Designing a minibinder against a bacterial phage tail assembly protein

This site on a bacterial phage tail assembly protein poses a mixed chemical problem. Exposed leucines, a methionine and a tyrosine sit among charged and polar side chains, so a binder has to cover greasy surface while accommodating groups that normally bond to water.

Target sequence: MEKEKNLTQAAEAEAAAVEARKKQEMEDNPFLVFFKKPHTFEGVSYESVDLSGLEDLHAADMIAVNKTIERGGTVNVLPEMSLEYACLISARATGKPVEFFNALPPKEALKVKNRVTNFLYGED

Starting 80-residue binder: MKKMTLEELREELEEKVVKFDKAYAAYLEFLEEMKEILKKDPSPENYEDFDRRNKRHKRKIFKLNFRVEELALDIAEALQ

A model of the two together, with the target as the first chain:
Amino acid sequence: MEKEKNLTQAAEAEAAAVEARKKQEMEDNPFLVFFKKPHTFEGVSYESVDLSGLEDLHAADMIAVNKTIERGGTVNVLPEMSLEYACLISARATGKPVEFFNALPPKEALKVKNRVTNFLYGED
Amino acid sequence: MKKMTLEELREELEEKVVKFDKAYAAYLEFLEEMKEILKKDPSPENYEDFDRRNKRHKRKIFKLNFRVEELALDIAEALQ
């Protein structure tokens, strides 16, 4: 009874320490996105994705992404509002294939999109 | 953080869609206004004003759109 309670408290303390470490890493790196559950892609498990390569993008990257979206045949006033745009930009920023981002659960993909949008159009 | 009921989620979504539509309409009016201004006076000052206001409009629209998408997913989860 007392032993079992202490083991449960120790397990909870370890889980809290892991979450505190992840939170600190995100404070130290605003481009780090942690997934709620590890994302498995091509047999590799990812707890996070680092979008710091957004700082290395050029206007040519944005033009290329817009051209890719335009090939879908729809005229779009705000193509950068789409999830497709965010996934294509993220792929260019990380060197990961766009399929990595397309396979994310919807809420995780929206987290990535929000970071991309805030970087490109947010106020500093 | 408190959980929203399905009814509260639907009400919030309706509010945000109305705000999004208003922000989108305002952006289209802004584009027509700047088109005429830049046609008449393509000065560096007017291009700088366009860039600043364009980013401000886009930021508002993107924030509202993100909230709408988030609420839609929350509603879908609540209906599971």
């Amino acid at each position: 009874m007392e032993k079992e309670k202490n083991l449960t408290q120790a397990a909870e303390a370890e889980a809290a320490a892991v979450e505190a470490r992840k939170k600190q890493e995100m404070e130290d790196n605003p481009f780090l996105v942690f997934f709620k559950k590890p994302h498995t892609f091509e047999g590799v498990s990812y707890e996070s994705v680092d979008l710091s390569g957004l700082e290395d993008l050029h206007a040519a990257d944005m033009i290329a992404v817009n051209k890719t979206i335009e090939r879908g045949g729809t005229v779009n006033v705000l193509p950068e509002m789409s999830l497709e745009y965010a996934c294509l930009i993220s792929a260019r920023a990380t060197g990961k294939p766009v399929e990595f981002f397309n396979a994310l659960p919807p809420k995780e993909a929206l987290k990535v999109k929000n970071r991309v949008t805030n970087f490109l159009y947010g106020e500093d | 953080m408190k959980k929203m009921t399905l009814e509260e989620l639907r009400e919030e979504l309706e509010e945000k869609v109305v705000k999004f539509d208003k922000a989108y309409a305002a952006y289209l009016e802004f584009l027509e206004e700047m088109k005429e201004i830049l046609k008449k006076d393509p000065s560096p000052e007017n291009y700088e004003d366009f860039d600043r206001r364009n980013k401000r409009h886009k930021r508002k629209i993107f924030k509202l759109n993100f909230r709408v998408e988030e609420l839609a997913l929350d509603i879908a989860e609540a209906l599971q």

All structures and binding effects here are computed estimates, and none has been tested experimentally. Each round changes the running best binder, on its second helix unless noted.

1. F66N replaces a phenylalanine resting against target L110 and N114. Following this change, the complex is predicted to be more stable, and it becomes the running best. The asparagine hydrogen-bonds to target K113, N114 and T117, suggesting that an amide suits this polar patch better than a ring.

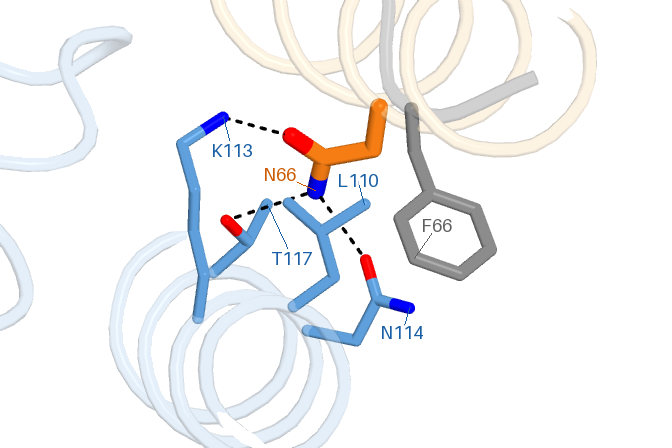
F66N beside target L110, K113, N114 and T117, with the old side chain gray, the new one orange and target residues blue. Only one of the repeated predictions is pictured each time, with dashes for its possible hydrogen bonds; a bond that most other predictions lack is treated as absent in the text.

2. N66Q lengthens that hydrogen-bonding amide, while L73V shortens a leucine touching target P106, K107 and L110. As far as predicted binding goes, the pair is detrimental and is dropped. Glutamine touches target N114 without the hydrogen bonds, valine loses P106, and binder K55 and K58 leave target Y121. Either change could be responsible.

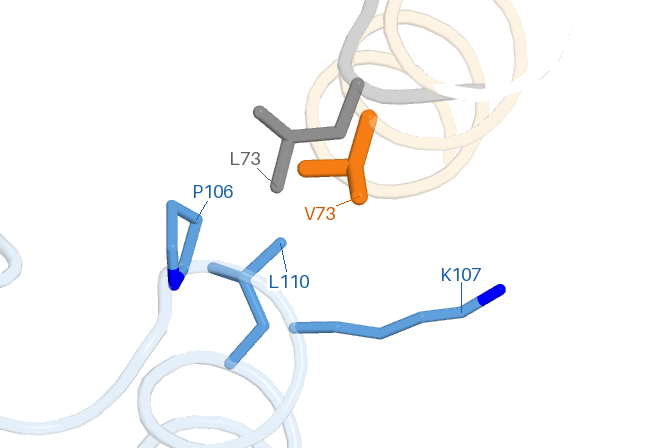
L73V with target P106, K107 and L110.

3. L73S alone replaces the leucine lying across target P106, K107 and L110. The variant's computed affinity is far lower than that of the running best. No reliable bound arrangement emerges, so the cause is uncertain, though a hydroxyl may be poorly suited to this largely nonpolar contact.

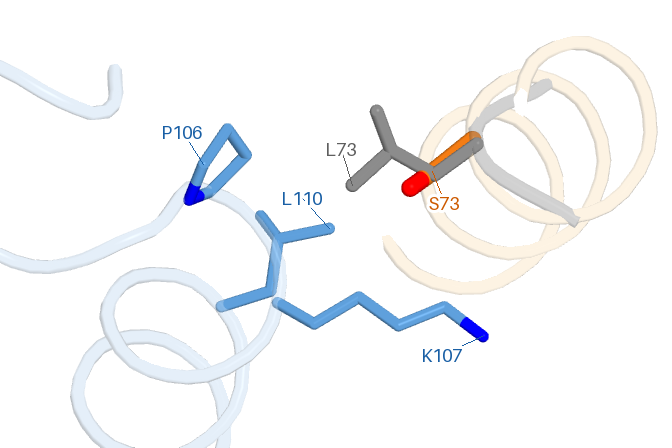
L73S, overlaid on the earlier design's pose, with target P106, K107 and L110.

4. F20D changes a first-helix residue touching target M81, and I61L changes one touching target L78. Together they sharply weaken predicted binding, and the binder cannot be placed with confidence. A carboxylate beside methionine is a plausible cost, but its effect cannot be separated from that of I61L.

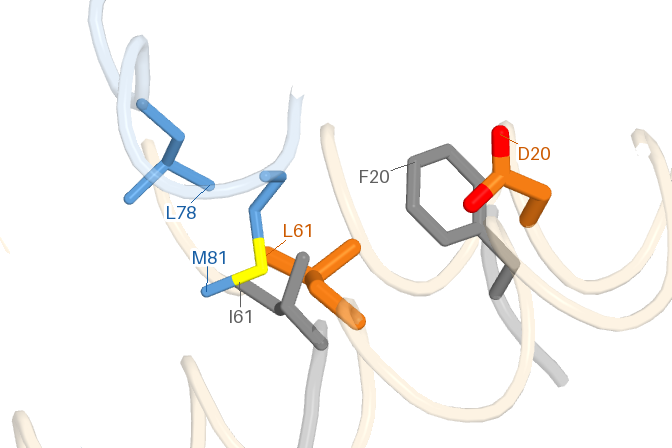
I61L and F20D with target L78 and M81.

5. F62L replaces a ring nestled among target L78, E80, M81 and Y121. Following the change, the modelled complex is more stable, so L62 is kept. Leucine retains all those contacts except L78, and binder Y27 picks up target V77. A smaller hydrophobic side chain may let the surfaces settle together more comfortably.

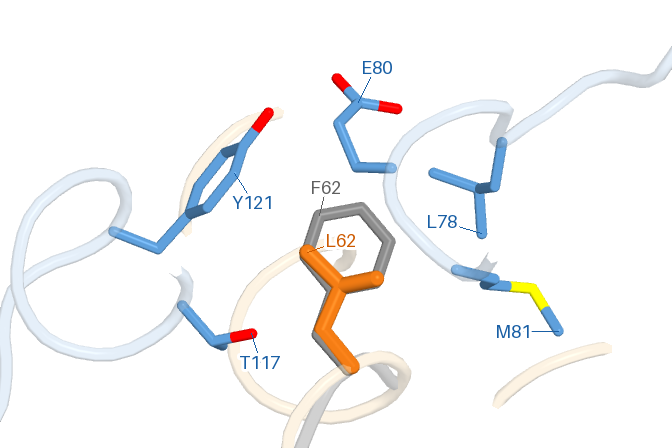
F62L with target L78, E80, M81, T117 and Y121.

6. L62V trims the leucine now contacting target E80, M81 and Y121. For predicted binding this is strongly detrimental, leaving no convincing docked structure. Valine is shorter and branches next to the backbone, so it probably reaches less well and is less at home in a helix.

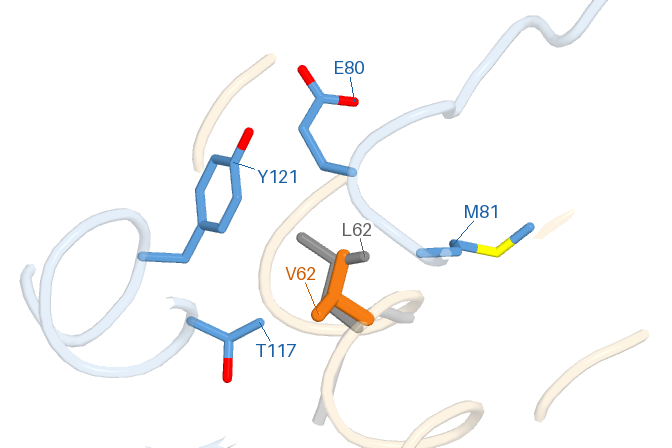
L62V with target E80, M81, T117 and Y121.

7. K55F replaces a lysine lying against target Y121. The variant's expected affinity is higher, making it the running best. Phenylalanine meets the same tyrosine, and binder K63 gains a hydrogen bond to the backbone of target G122. A flat ring likely offers tyrosine a better surface than a flexible lysine does.

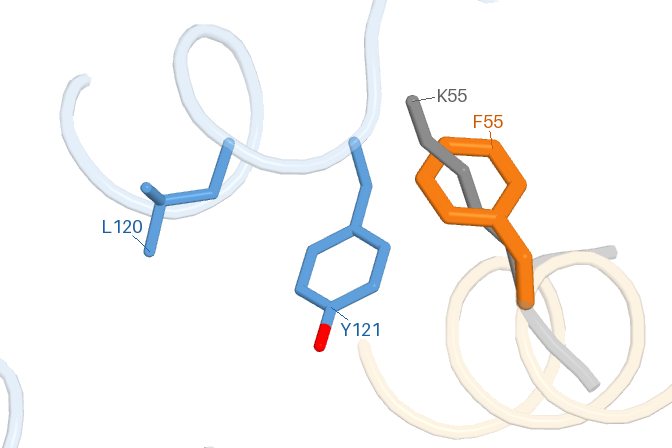
K55F with target L120 and Y121.

8. R59L replaces an arginine that also leans on target Y121. It greatly weakens modelled binding and is discarded. Leucine touches target Y121 and G122, and some packing is added elsewhere, but binder K63 loses its hydrogen bond. These contacts hardly explain so large a drop, though removing a positive charge near the target's acidic C-terminal end might.

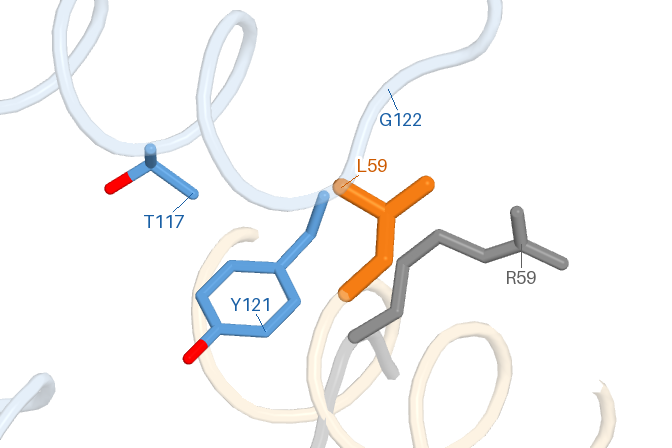
R59L with target T117, Y121 and G122.

9. F20L changes the first-helix ring that touches target M81. The resulting complex is predicted to be about equally stable, and F20 stays. Leucine makes no consistent target contact, but binder I61 now reaches target M81, perhaps compensating.

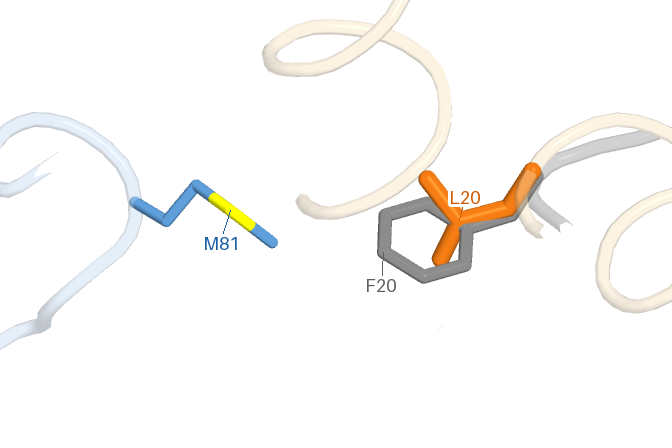
F20L with target M81.

10. L73A cuts back the leucine on target P106, K107 and L110. As far as computed binding goes, this is roughly neutral, and L73 stays. Alanine touches only target K107, and binder N66 loses its bond to target N114. Since alanine is tolerated, serine's cost probably reflects polarity or a weaker helix preference more than lost bulk.

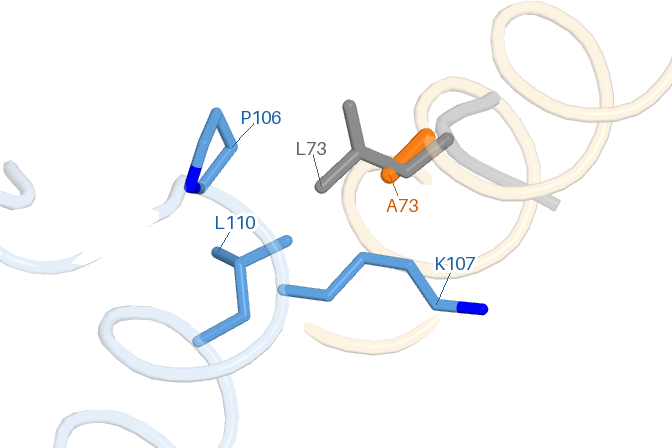
L73A with target P106, K107 and L110.

11. R59H replaces the arginine on target Y121, while L62R replaces the leucine among target E80, M81 and Y121. Predicted affinity is far lower than for the running best, with no dependable binding geometry. Burying a charge at position 62 could be costly, as could giving one up at 59, and this round cannot distinguish them.

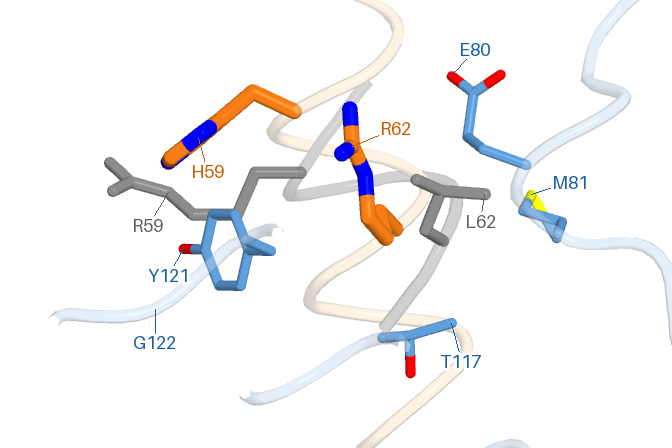
L62R and R59H with target E80, M81, T117, Y121 and G122.

12. F55L swaps the ring on target Y121 for an aliphatic side chain. It weakens predicted binding, so F55 remains. Leucine still touches the tyrosine, but the bond from binder K63 to target G122 disappears. Hydrophobicity alone seems not to match what the ring provides.

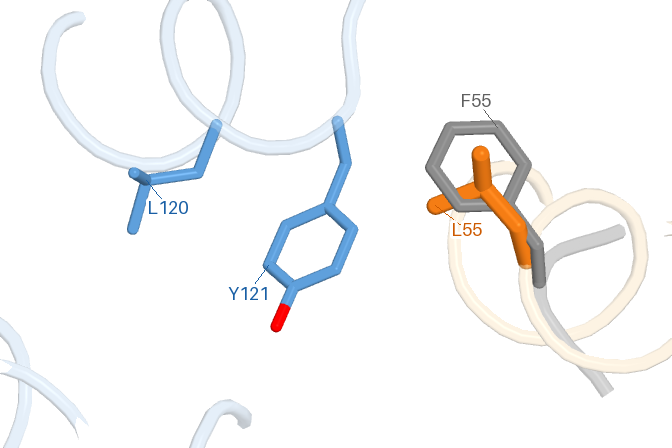
F55L with target L120 and Y121.

13. I61V shortens a residue on target L78, and E70M replaces a glutamate that only grazes target L110. Following both changes, the modelled complex is more stable, and both are carried forward. Valine keeps target L78, which binder L62 now also reaches, while methionine lies against target K107 and L110. The added nonpolar contact may help, but neither change can be credited alone.

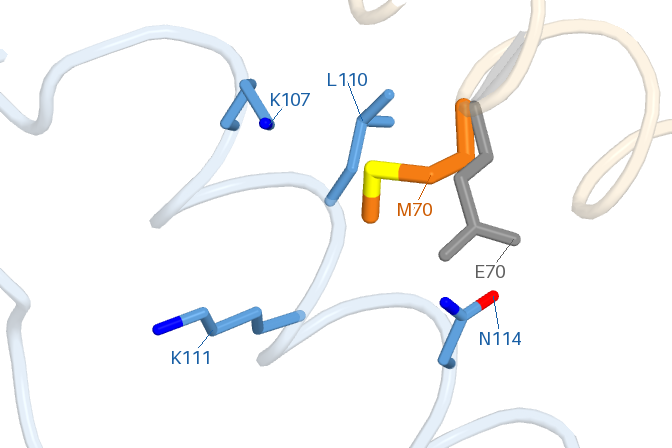
E70M with target K107, L110, K111 and N114.

14. D51N removes the charge from a residue with no lasting target contact. In terms of predicted binding it is about neutral, and is not kept. Asparagine also stays clear of the target, which probably explains the result, although binder Y27 loses touch with target V77.

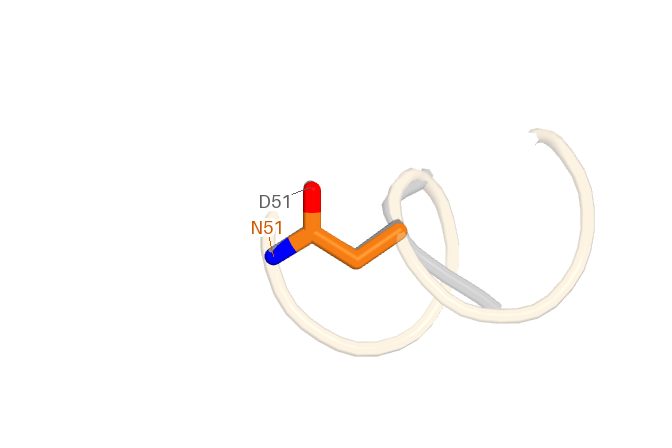
D51N, with no target residue near enough to draw.

15. F55I puts a beta-branched side chain in place of the ring on target Y121. The variant's computed affinity is lower than that of the running best. Isoleucine scarcely reaches the tyrosine. Binder R59 and N65 gain hydrogen bonds to the backbones of target Y121 and M81, respectively, but these apparently cannot replace the ring's packing.

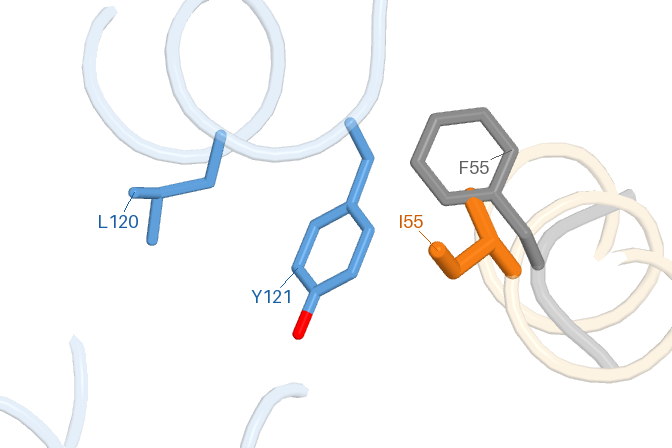
F55I with target L120 and Y121.

16. L62W enlarges the residue surrounded by target L78, E80, M81 and Y121. It severely weakens predicted binding, and no trustworthy complex is obtained. Tryptophan is probably too bulky, consistent with leucine outperforming phenylalanine here.

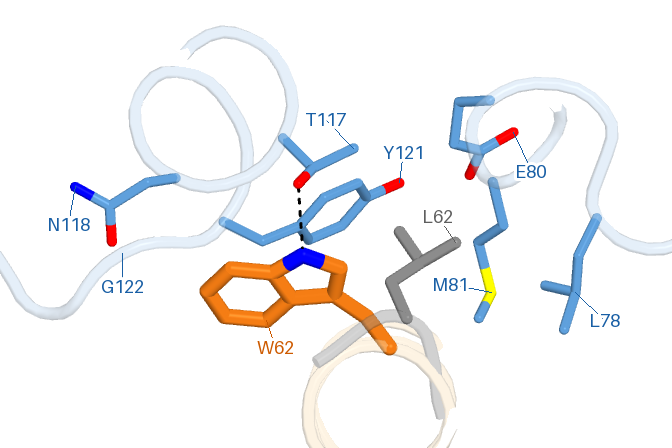
L62W with target L78, E80, M81, T117, N118, Y121 and G122.

17. R59K exchanges the arginine on target Y121 for another cation. Afterward the modelled complex is about equally stable, so R59 stays. Lysine touches target Y121, hydrogen-bonds to its backbone and forms a salt bridge with target D124. This supports the idea that positive charge matters here.

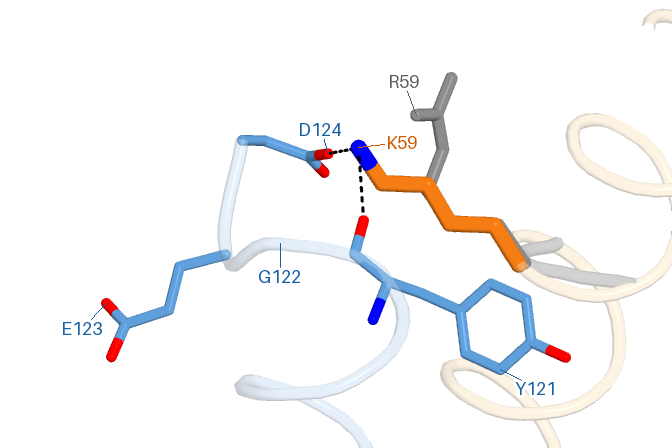
R59K with target Y121, G122, E123 and D124.

The overall best design comes from round 13 and carries K55F, I61V, F62L, F66N and E70M. It is predicted to bind far better than the starting design, with a confidently modelled interface.

Final sequence: MKKMTLEELREELEEKVVKFDKAYAAYLEFLEEMKEILKKDPSPENYEDFDRRNFRHKRKVLKLNNRVEMLALDIAEALQ

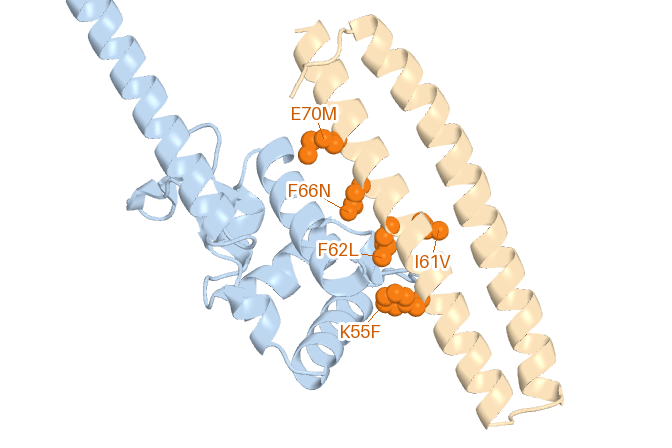
The final complex, with the target pale blue, the binder pale orange and side chains that differ from the start as orange spheres.

So what does this target want? The predictions favor a well-fitted hydrophobic center over target L78, M81 and Y121. That means leucine at binder position 62 and an aromatic ring at 55, with a long cation, arginine or lysine, next door at 59. Opposite target K113, N114 and T117, they favor a short hydrogen-bonding amide, asparagine, at 66.

Valine at 61 and methionine at 70 are favored as a pair. Position 73 accepts leucine or alanine, and 20 accepts phenylalanine or leucine. Modelled salt bridges join binder K58 to target E80, binder E69 to target K113, and binder D74 and E77 to target K107, though no round tests their value.

The predictions argue against valine or a large ring at 62, aliphatic replacements for the ring at 55, leucine in place of the cation at 59, and serine at 73.